# Mutational analysis of a minibinder against FlgA

The starting design is a helical minibinder of 82 residues that rests its third and fourth helices on the strands and adjoining loops of its target, the flagellar basal body P-ring formation protein FlgA from Pseudomonadota. All structures, and all gains, losses and ties, are computed rather than measured.

Target sequence: MTRCLSFLAWMALSSVALAQTDADALRASAAEFLQSQVAGMPGQASIEVGQVDPRLALAPCAAHEAFLPPGSRAWGRINVGVRCYSGASWTIYIPSRVRLDGEYLVAARALGRGQVIAEGDYGFVRGDLTELPPNMITDPQQVIGLSVNVSIGAGQPLRADWLRAPVAVQQGQIVKIFARGTGFSVSHDGRALASAQPGQTVQVRTGGGQVVSGVARPGGLVEVVY

Starting design: DENKEEFEKILKELEESIGKKPSKEKIEEAIDILFDKGGFSKEEKIEYAQKFARILRKIKKESPNFEDAGYYLIKLMVKLNQ

Predicted starting complex, target first:
């Protein structure tokens, strides 16, 4: 009684599987891309990738890539582009949302015009950073030592456009005037006739009543420019 | 040359006035001779200006009632670099 087992089926499996465009693969590619784009940003990222329109008839794609449209940012409400570059040629856009849960700076107390911000002058509030104006501040290192150029009430969010570099010299301050040139340098003390930010020209009165102009530098310095 | 001799004469007078009452007019005359009357090469202007600056620094330190020494140090440097 002879049992005939056919092993001819072992040869059948070199058939090329049709490349299929899978909406979940496209969405995963967009999500992976967005995660890479927000890496190192402040706060905890939350990424929501929308649906691919099921009515789209996309040709099978062997390779695709995600990208941001020109001028698009990588957070908030965005459209992530996905383009096929192998096996087909198409581009789609997937509506997406990136939230950044984190802290931003607020005034801990009323801050007056001209006041230099110190560690006791700000506090933190938690929220979605993508809902804030782009000039909101999340890093205290970006405000410490800056001067407030408008009055800010307690609890108000700090804005970068409300802050300036502190003055390098104050009106009436005793400053060191210095001039460097070929072969040697000279220095002398004088009194600043106006307040100046770093890089601005300021006039300085010397002991005999003479006036010298120079460029204000940090540390109460005025450099004569030729 | 005559301008170099005149300049060194003025510097000697200013050096002898350290701790006393330096002449503002002599300082201004020395600046004019060095930069406006000619007879100094670029290298000589640097050398003579350094000598002048050393005297002005001593005046600043040792003649506190002469308040213009610091201004003239700055003016000397400005003239040297024009």

From helix 3, binder residues Ala49, Gln50 and Ala53 gather around the target's Phe184, while Gln50, Arg57 and Lys60 hydrogen-bond to the target backbone at Gly183, Ser185 and Ser187, respectively. Helix 4 supplies mostly nonpolar contacts, running from Glu67 beside the target's Gly207 to Asn81 against the target's Tyr226. Every mutation is in the binder, and each mutant is compared with the working design, the best sequence up to that point.

## 1. Ala53Phe

In the computational screen, Ala53Phe is predicted to leave binding about unchanged. The alanine on helix 3 already touches the target's Phe184, and phenylalanine keeps that contact while reaching the target's Val186. The added nonpolar surface brings no evident advantage, so Ala53 stays.

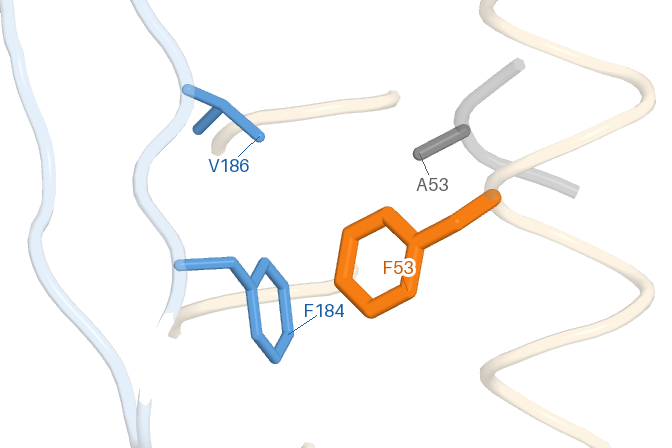
Ala53Phe beside target Phe184 and Val186, with the old side chain in gray, the new one in orange and target residues in blue. In every panel, a dashed line is a polar contact in that particular model; a bond that most other predictions lack is treated as absent in the text.

## 2. Ala49Val

The computed affinity of the Ala49Val mutant is on par with that of the working design. Valine, like alanine, meets the target's Phe184, but binder Gln50 and Leu80 lose touch with that ring, and Met77 with the target's Val186. The branched side chain may simply displace its neighbors, and it is not kept.

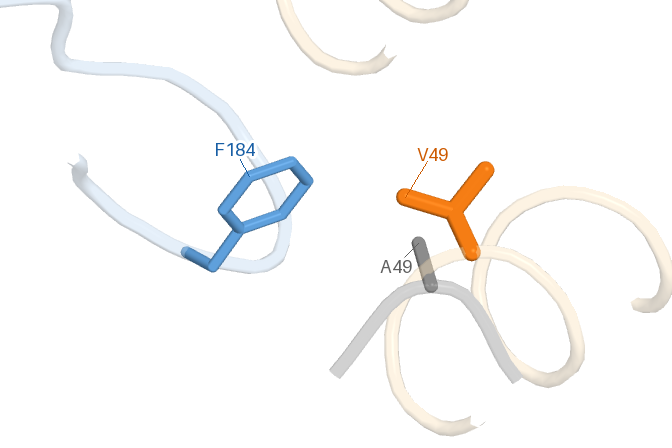
Ala49Val beside target Phe184.

## 3. Ala49Gly and Glu67Ser

After Ala49Gly and Glu67Ser, the modelled interface is plausibly as stable as before. Gly49 has no lasting target contact, and Ser67 gives up the target's Gly207 and only grazes its His188. Binder Arg57 and Lys60 trade hydrogen bonds to target Ser185 and His188 for packing against target Phe184 and Val186. These changes may offset one another, and neither mutation is retained.

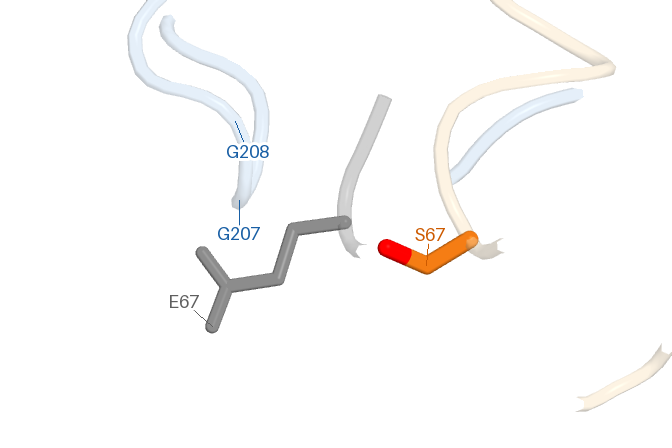
Glu67Ser with target Gly207 and Gly208.

## 4. Glu67Tyr

The Glu67Tyr mutant and the working design are predicted to bind about equally. Tyrosine lies against the target's loop residue Gly207, as glutamate does. Replacing a charge with a ring yields no new partner, which suggests that bulk is tolerated here but unrewarded. Glu67 stays.

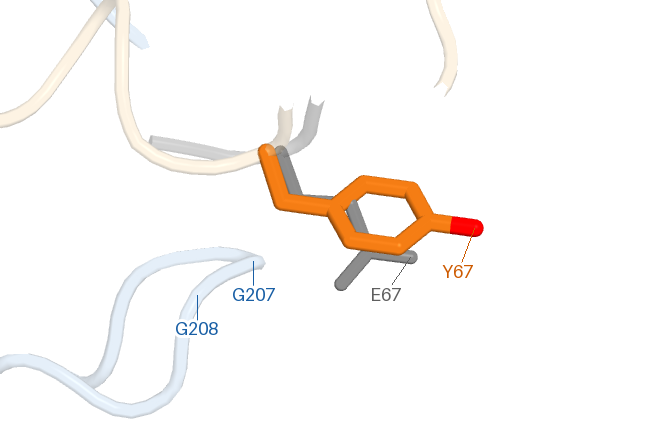
Glu67Tyr with target Gly207 and Gly208.

## 5. Gly70Tyr

Should Gly70Tyr be adopted, the target is expected to be held far more weakly. Gly70, on helix 4, only brushes the target's His188, and the mutant cannot be placed on the target with confidence. The lack of a side chain may be what lets the helix approach the strands so closely. Glycine is retained.

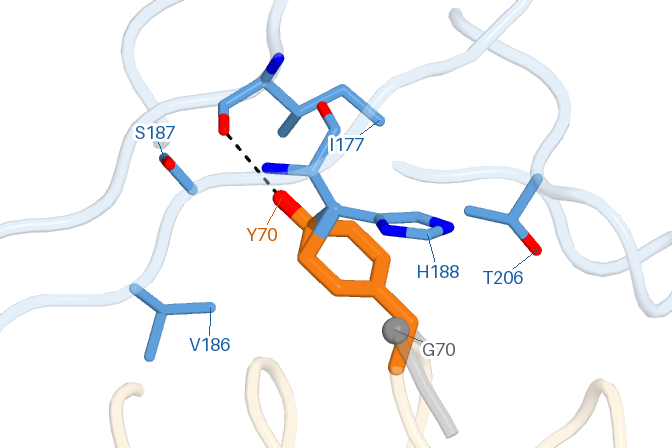
Gly70Tyr among target Ile177, Val186, Ser187, His188 and Thr206.

## 6. Ala49Val and Ile74Ala

Together, Ala49Val and Ile74Ala are predicted to make the binder much less potent. Ile74 normally rests on the target's Ile177 and Val212, and Ala49 on its Phe184, but the mutant has no reliable bound structure. Since Ala49Val alone is neutral, the likelier cause is Ile74Ala, which would leave a hydrophobic patch poorly covered. The pair is discarded.

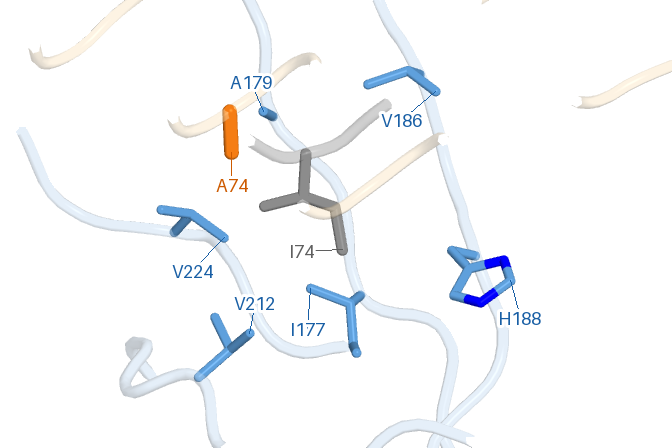
Ile74Ala facing target Ile177, Val212 and their neighbors.

## 7. Asn81Ile

The screen predicts that Asn81Ile weakens binding. Asn81, near the end of helix 4, leans on the target's Tyr226. Isoleucine might seem a suitable partner for an aromatic ring, but the mutant's placement is too uncertain for contacts to explain the loss. Asparagine stays.

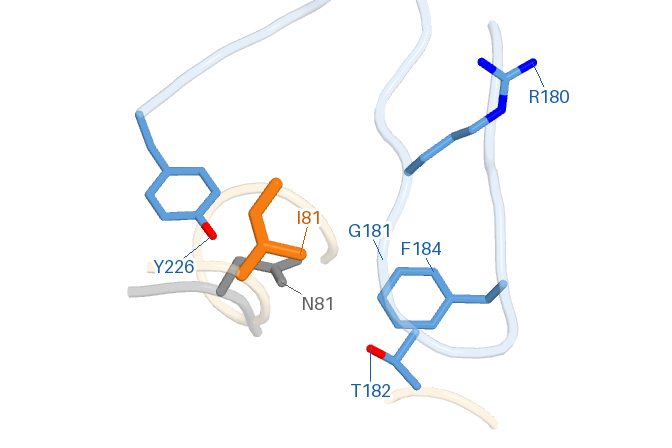
Asn81Ile near target Arg180, Gly181, Thr182, Phe184 and Tyr226.

## 8. Tyr71Arg

With Tyr71Arg, computed affinity falls far below that of the working design. Tyr71 covers the target's strand residues Gln210 and Val212, whereas no dependable arrangement emerges for arginine. A flexible, charged side chain is probably a poor substitute for a flat ring over valine, and it is rejected.

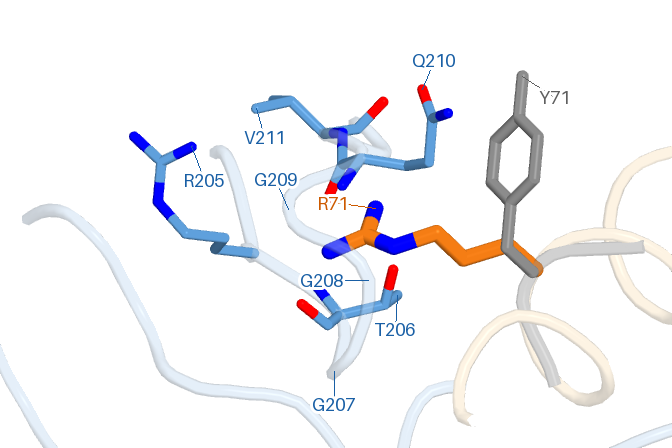
Tyr71Arg, superimposed on the working design's pose, beside target residues Arg205 through Val211.

## 9. Tyr71Gln

After Tyr71Gln, the interface is predicted to be much less stable. Again, no trustworthy structure shows what replaces the ring's contacts with target Gln210 and Val212. Glutamine is uncharged, so charge alone cannot account for both results at this position, and loss of the aromatic surface is the simpler inference. Tyr71 remains.

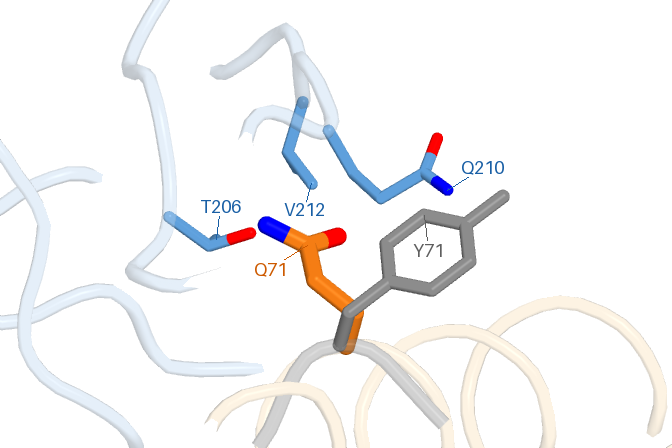
Tyr71Gln, superimposed on the working design's pose, with target Thr206, Gln210 and Val212.

## 10. Val78Leu

Set against the working design, Val78Leu is predicted to bind about the same. Leucine keeps valine's contact with target Tyr226 and extends to target Val224. Elsewhere, binder Leu76 meets the target's Phe184, and Asn81 hydrogen-bonds to the backbone of the target's Thr182. The contacts do not explain why these additions bring no gain, and Val78 stays.

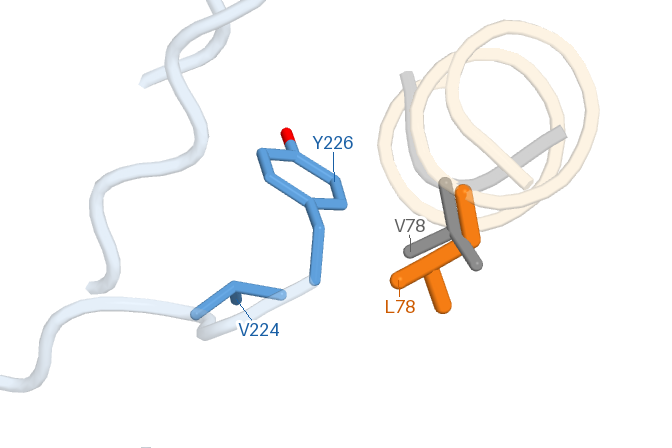
Val78Leu with target Val224 and Tyr226.

## 11. Met77Ala

With Met77Ala in place, the target is expected to be held more tightly. Methionine spreads from helix 4 across the target's Ala179, Arg180, Phe184, Ser185, Val186 and Tyr226, of which alanine keeps only Ala179 and Phe184. However, binder Ile74 now reaches target His188, and Leu76 settles against target Phe184 as Gln50 leaves it. Methionine may prop the helix away from the strands, so that a side chain with many contacts is still a poor fit. This mutant becomes the working design.

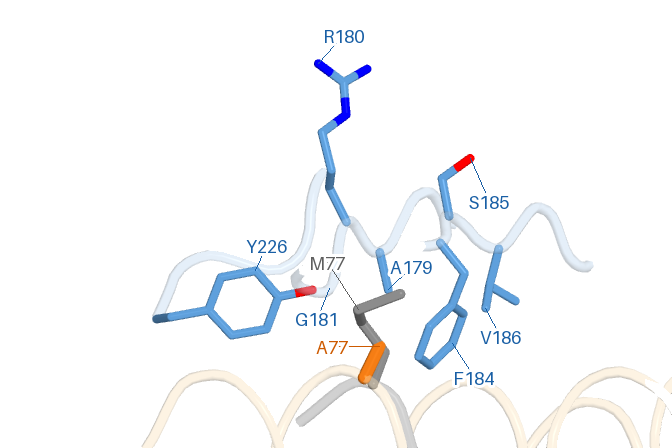
Met77Ala with target Ala179, Phe184, Val186, Tyr226 and nearby residues.

## 12. Gly70Tyr and Leu73Lys

Gly70Tyr with Leu73Lys is predicted to render the binder far less potent. Tyr70 presses on the target's His188, which glycine scarcely reaches, and Lys73 takes over leucine's contact with the target's Val186, bringing a charge near a nonpolar side chain. Binder Arg57 and Lys60 lose their hydrogen bonds to target Ser185 and His188, although Glu67 gains one to that histidine. Gly70Tyr is already harmful alone in the starting design, so the lysine's share is unknown. Neither is kept.

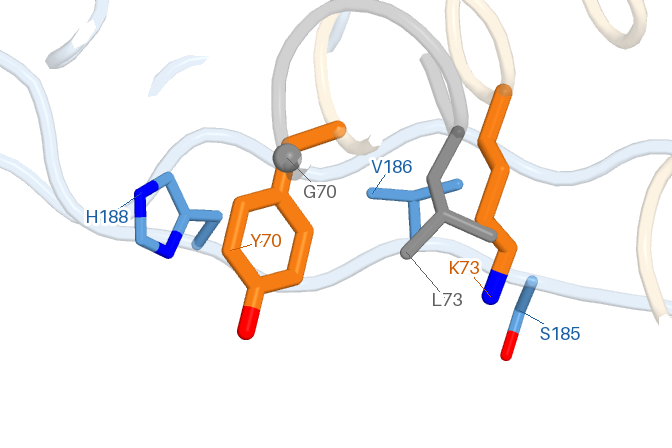
Gly70Tyr and Leu73Lys with target Ser185, Val186 and His188.

## 13. Lys60Ile and Ile74Tyr

In the screen, Lys60Ile with Ile74Tyr is predicted to weaken binding greatly. In the working design, Lys60 hydrogen-bonds to the target's His188, and Ile74 nestles among target Ile177, Ala179, His188 and Val212. Isoleucine cannot make that bond, and tyrosine may be too large for that recess. With no convincing structure for the mutant, the effects cannot be separated, and both mutations are dropped.

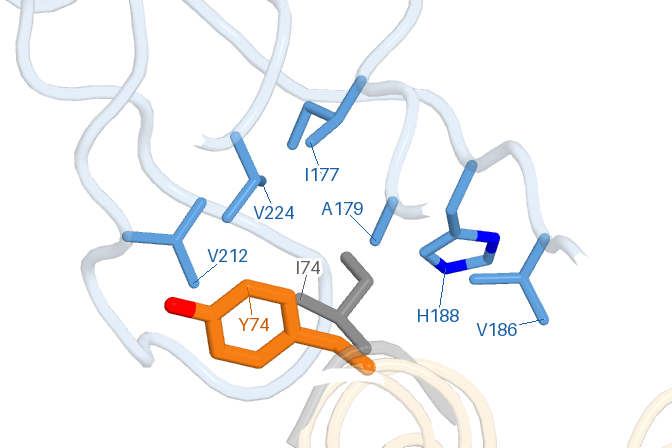
Ile74Tyr among target Ile177, Ala179, Val186, His188, Val212 and Val224.

## 14. Gly70Thr

The computed affinity of Gly70Thr declines sharply relative to the working design. Threonine makes real contact with the target's His188, but binder Ile74 loses its own, and a new hydrogen bond from Asn81 to target Tyr226 does not compensate. A modest side chain thus fares badly, as tyrosine does, supporting the inference that there is little room here. Gly70 stays.

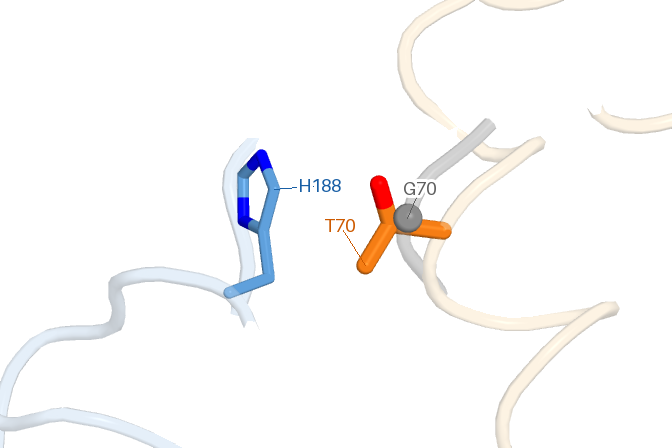
Gly70Thr beside target His188.

## 15. Glu67Asn

The modelled interface after Glu67Asn is plausibly as stable as before. Glutamate rests on the target's Gly207, while the shorter amide only skims that residue and the adjacent Gly208. As with serine and tyrosine, giving up glutamate appears to cost little. The working design is unchanged.

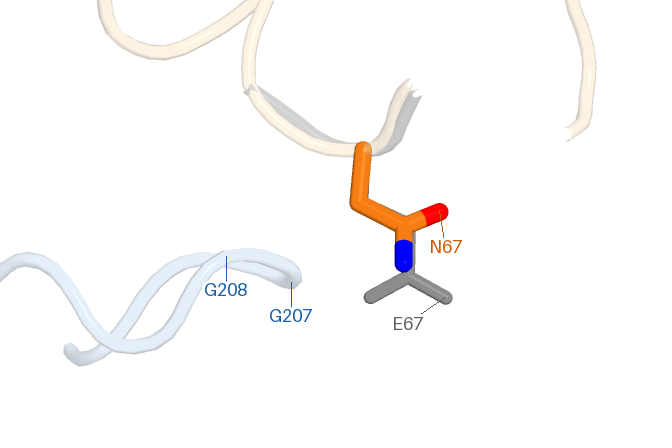
Glu67Asn with target Gly207 and Gly208.

## 16. Leu80Gln

Compared with the working design, Leu80Gln is predicted to bind more tightly. Leucine, late in helix 4, touches the target's Thr182 and Phe184. Glutamine instead lies along the target's Gly181 and Thr182 and hydrogen-bonds to the latter's backbone. An amide plausibly suits the exposed peptide groups of this loop better than a hydrocarbon does. Binder Gln50 and Lys60 lose hydrogen bonds to target Gly183 and His188, suggesting that those bonds are dispensable. Leu80Gln joins Met77Ala in the working design.

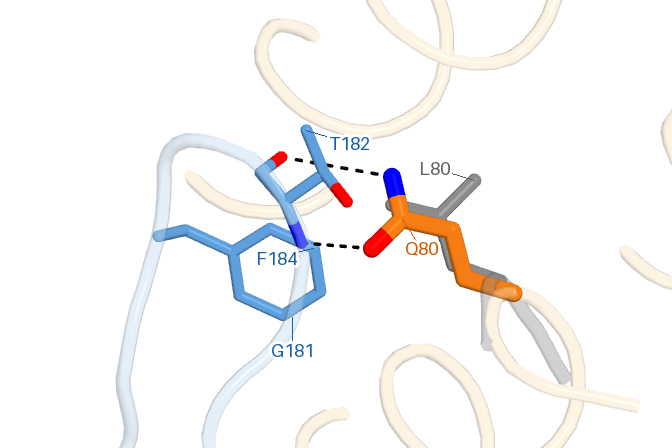
Leu80Gln with target Gly181, Thr182 and Phe184.

## 17. Arg57Phe and Glu67Asp

Should Arg57Phe and Glu67Asp be adopted, the target is expected to be held more tightly. On helix 3, Phe57 exchanges arginine's hydrogen bond to the target's Ser185 backbone for nonpolar contact with target Phe184 and Val186. Binder Leu73 also reaches that phenylalanine, while Ile46 and Gln50 lose contact with target Thr182 and Gly183.

Asp67 keeps glutamate's contact with target Gly207 and adds hydrogen bonds to the target's His188 and to its backbone at Gly207 and Gly208. The shorter side chain may hold the carboxylate at a better distance from this loop. Neither mutation is tested alone, so the gain belongs to the pair, and both are carried forward.

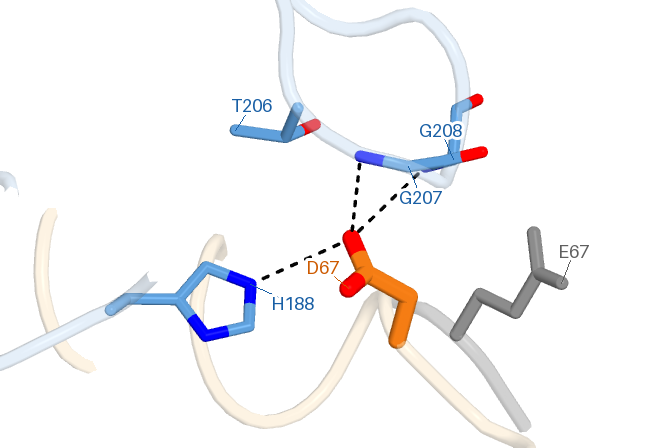
Glu67Asp with target His188, Thr206, Gly207 and Gly208.

## 18. Val78Ile

Val78Ile is predicted to leave the binder about as potent as the working design. Like leucine, isoleucine preserves the contact with target Tyr226 and adds target Val224. Valine apparently supplies enough nonpolar surface here, and it is retained.

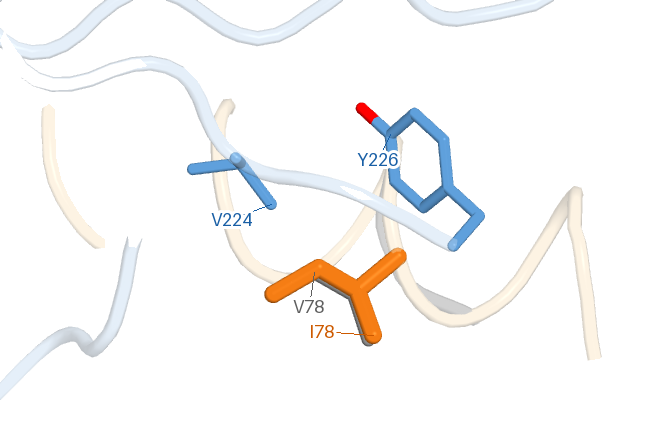
Val78Ile with target Val224 and Tyr226.

## The resulting design and the target's preferences

The best design overall carries Arg57Phe, Glu67Asp, Met77Ala and Leu80Gln. It is predicted to bind far better than the starting design, and its interface is modelled with confidence.

Final design: DENKEEFEKILKELEESIGKKPSKEKIEEAIDILFDKGGFSKEEKIEYAQKFARILFKIKKESPNFDDAGYYLIKLAVKQNQ

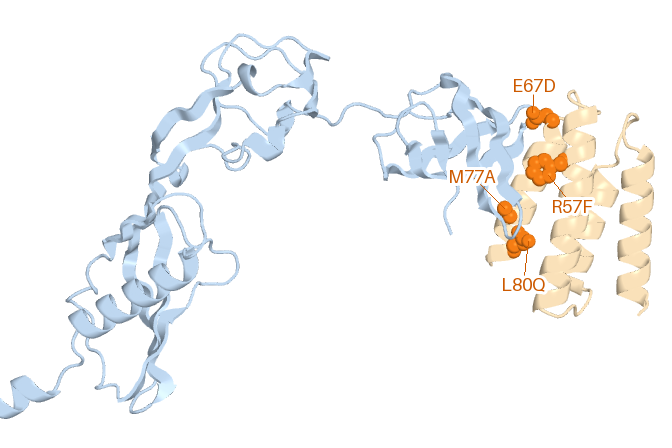
The whole final complex, with the target in pale blue, the binder in pale orange and side chains that differ from the start as orange spheres.

The predictions favor a close-fitting hydrophobic face over FlgA's strands. Binder Ala53, Phe57, Leu73, Leu76 and Ala77 surround the target's Phe184, with Phe57 and Leu73 also covering its Val186. An aliphatic Ile74 and an aromatic Tyr71 extend that face to the target's Val212. Small residues appear just as important: glycine is preferred at binder position 70, and alanine over methionine at 77.

Toward the loops, the predictions favor polar side chains that reach the target backbone. Gln80 does so at target Thr182, and Asp67, supported only in combination with Phe57, does so at target Gly207 and Gly208. Binder Lys60 flanks the target's His188, while Val78 and Asn81 rest on its Tyr226.

Extra bulk at binder positions 49, 53 or 78 offers no predicted benefit. The computed results argue against adding a side chain at 70, replacing the ring at 71 with a flexible polar group, shortening Ile74 or placing isoleucine at 81. Lysine at 73, isoleucine at 60 and tyrosine at 74 also warrant caution, although each appears only within an unfavorable pair.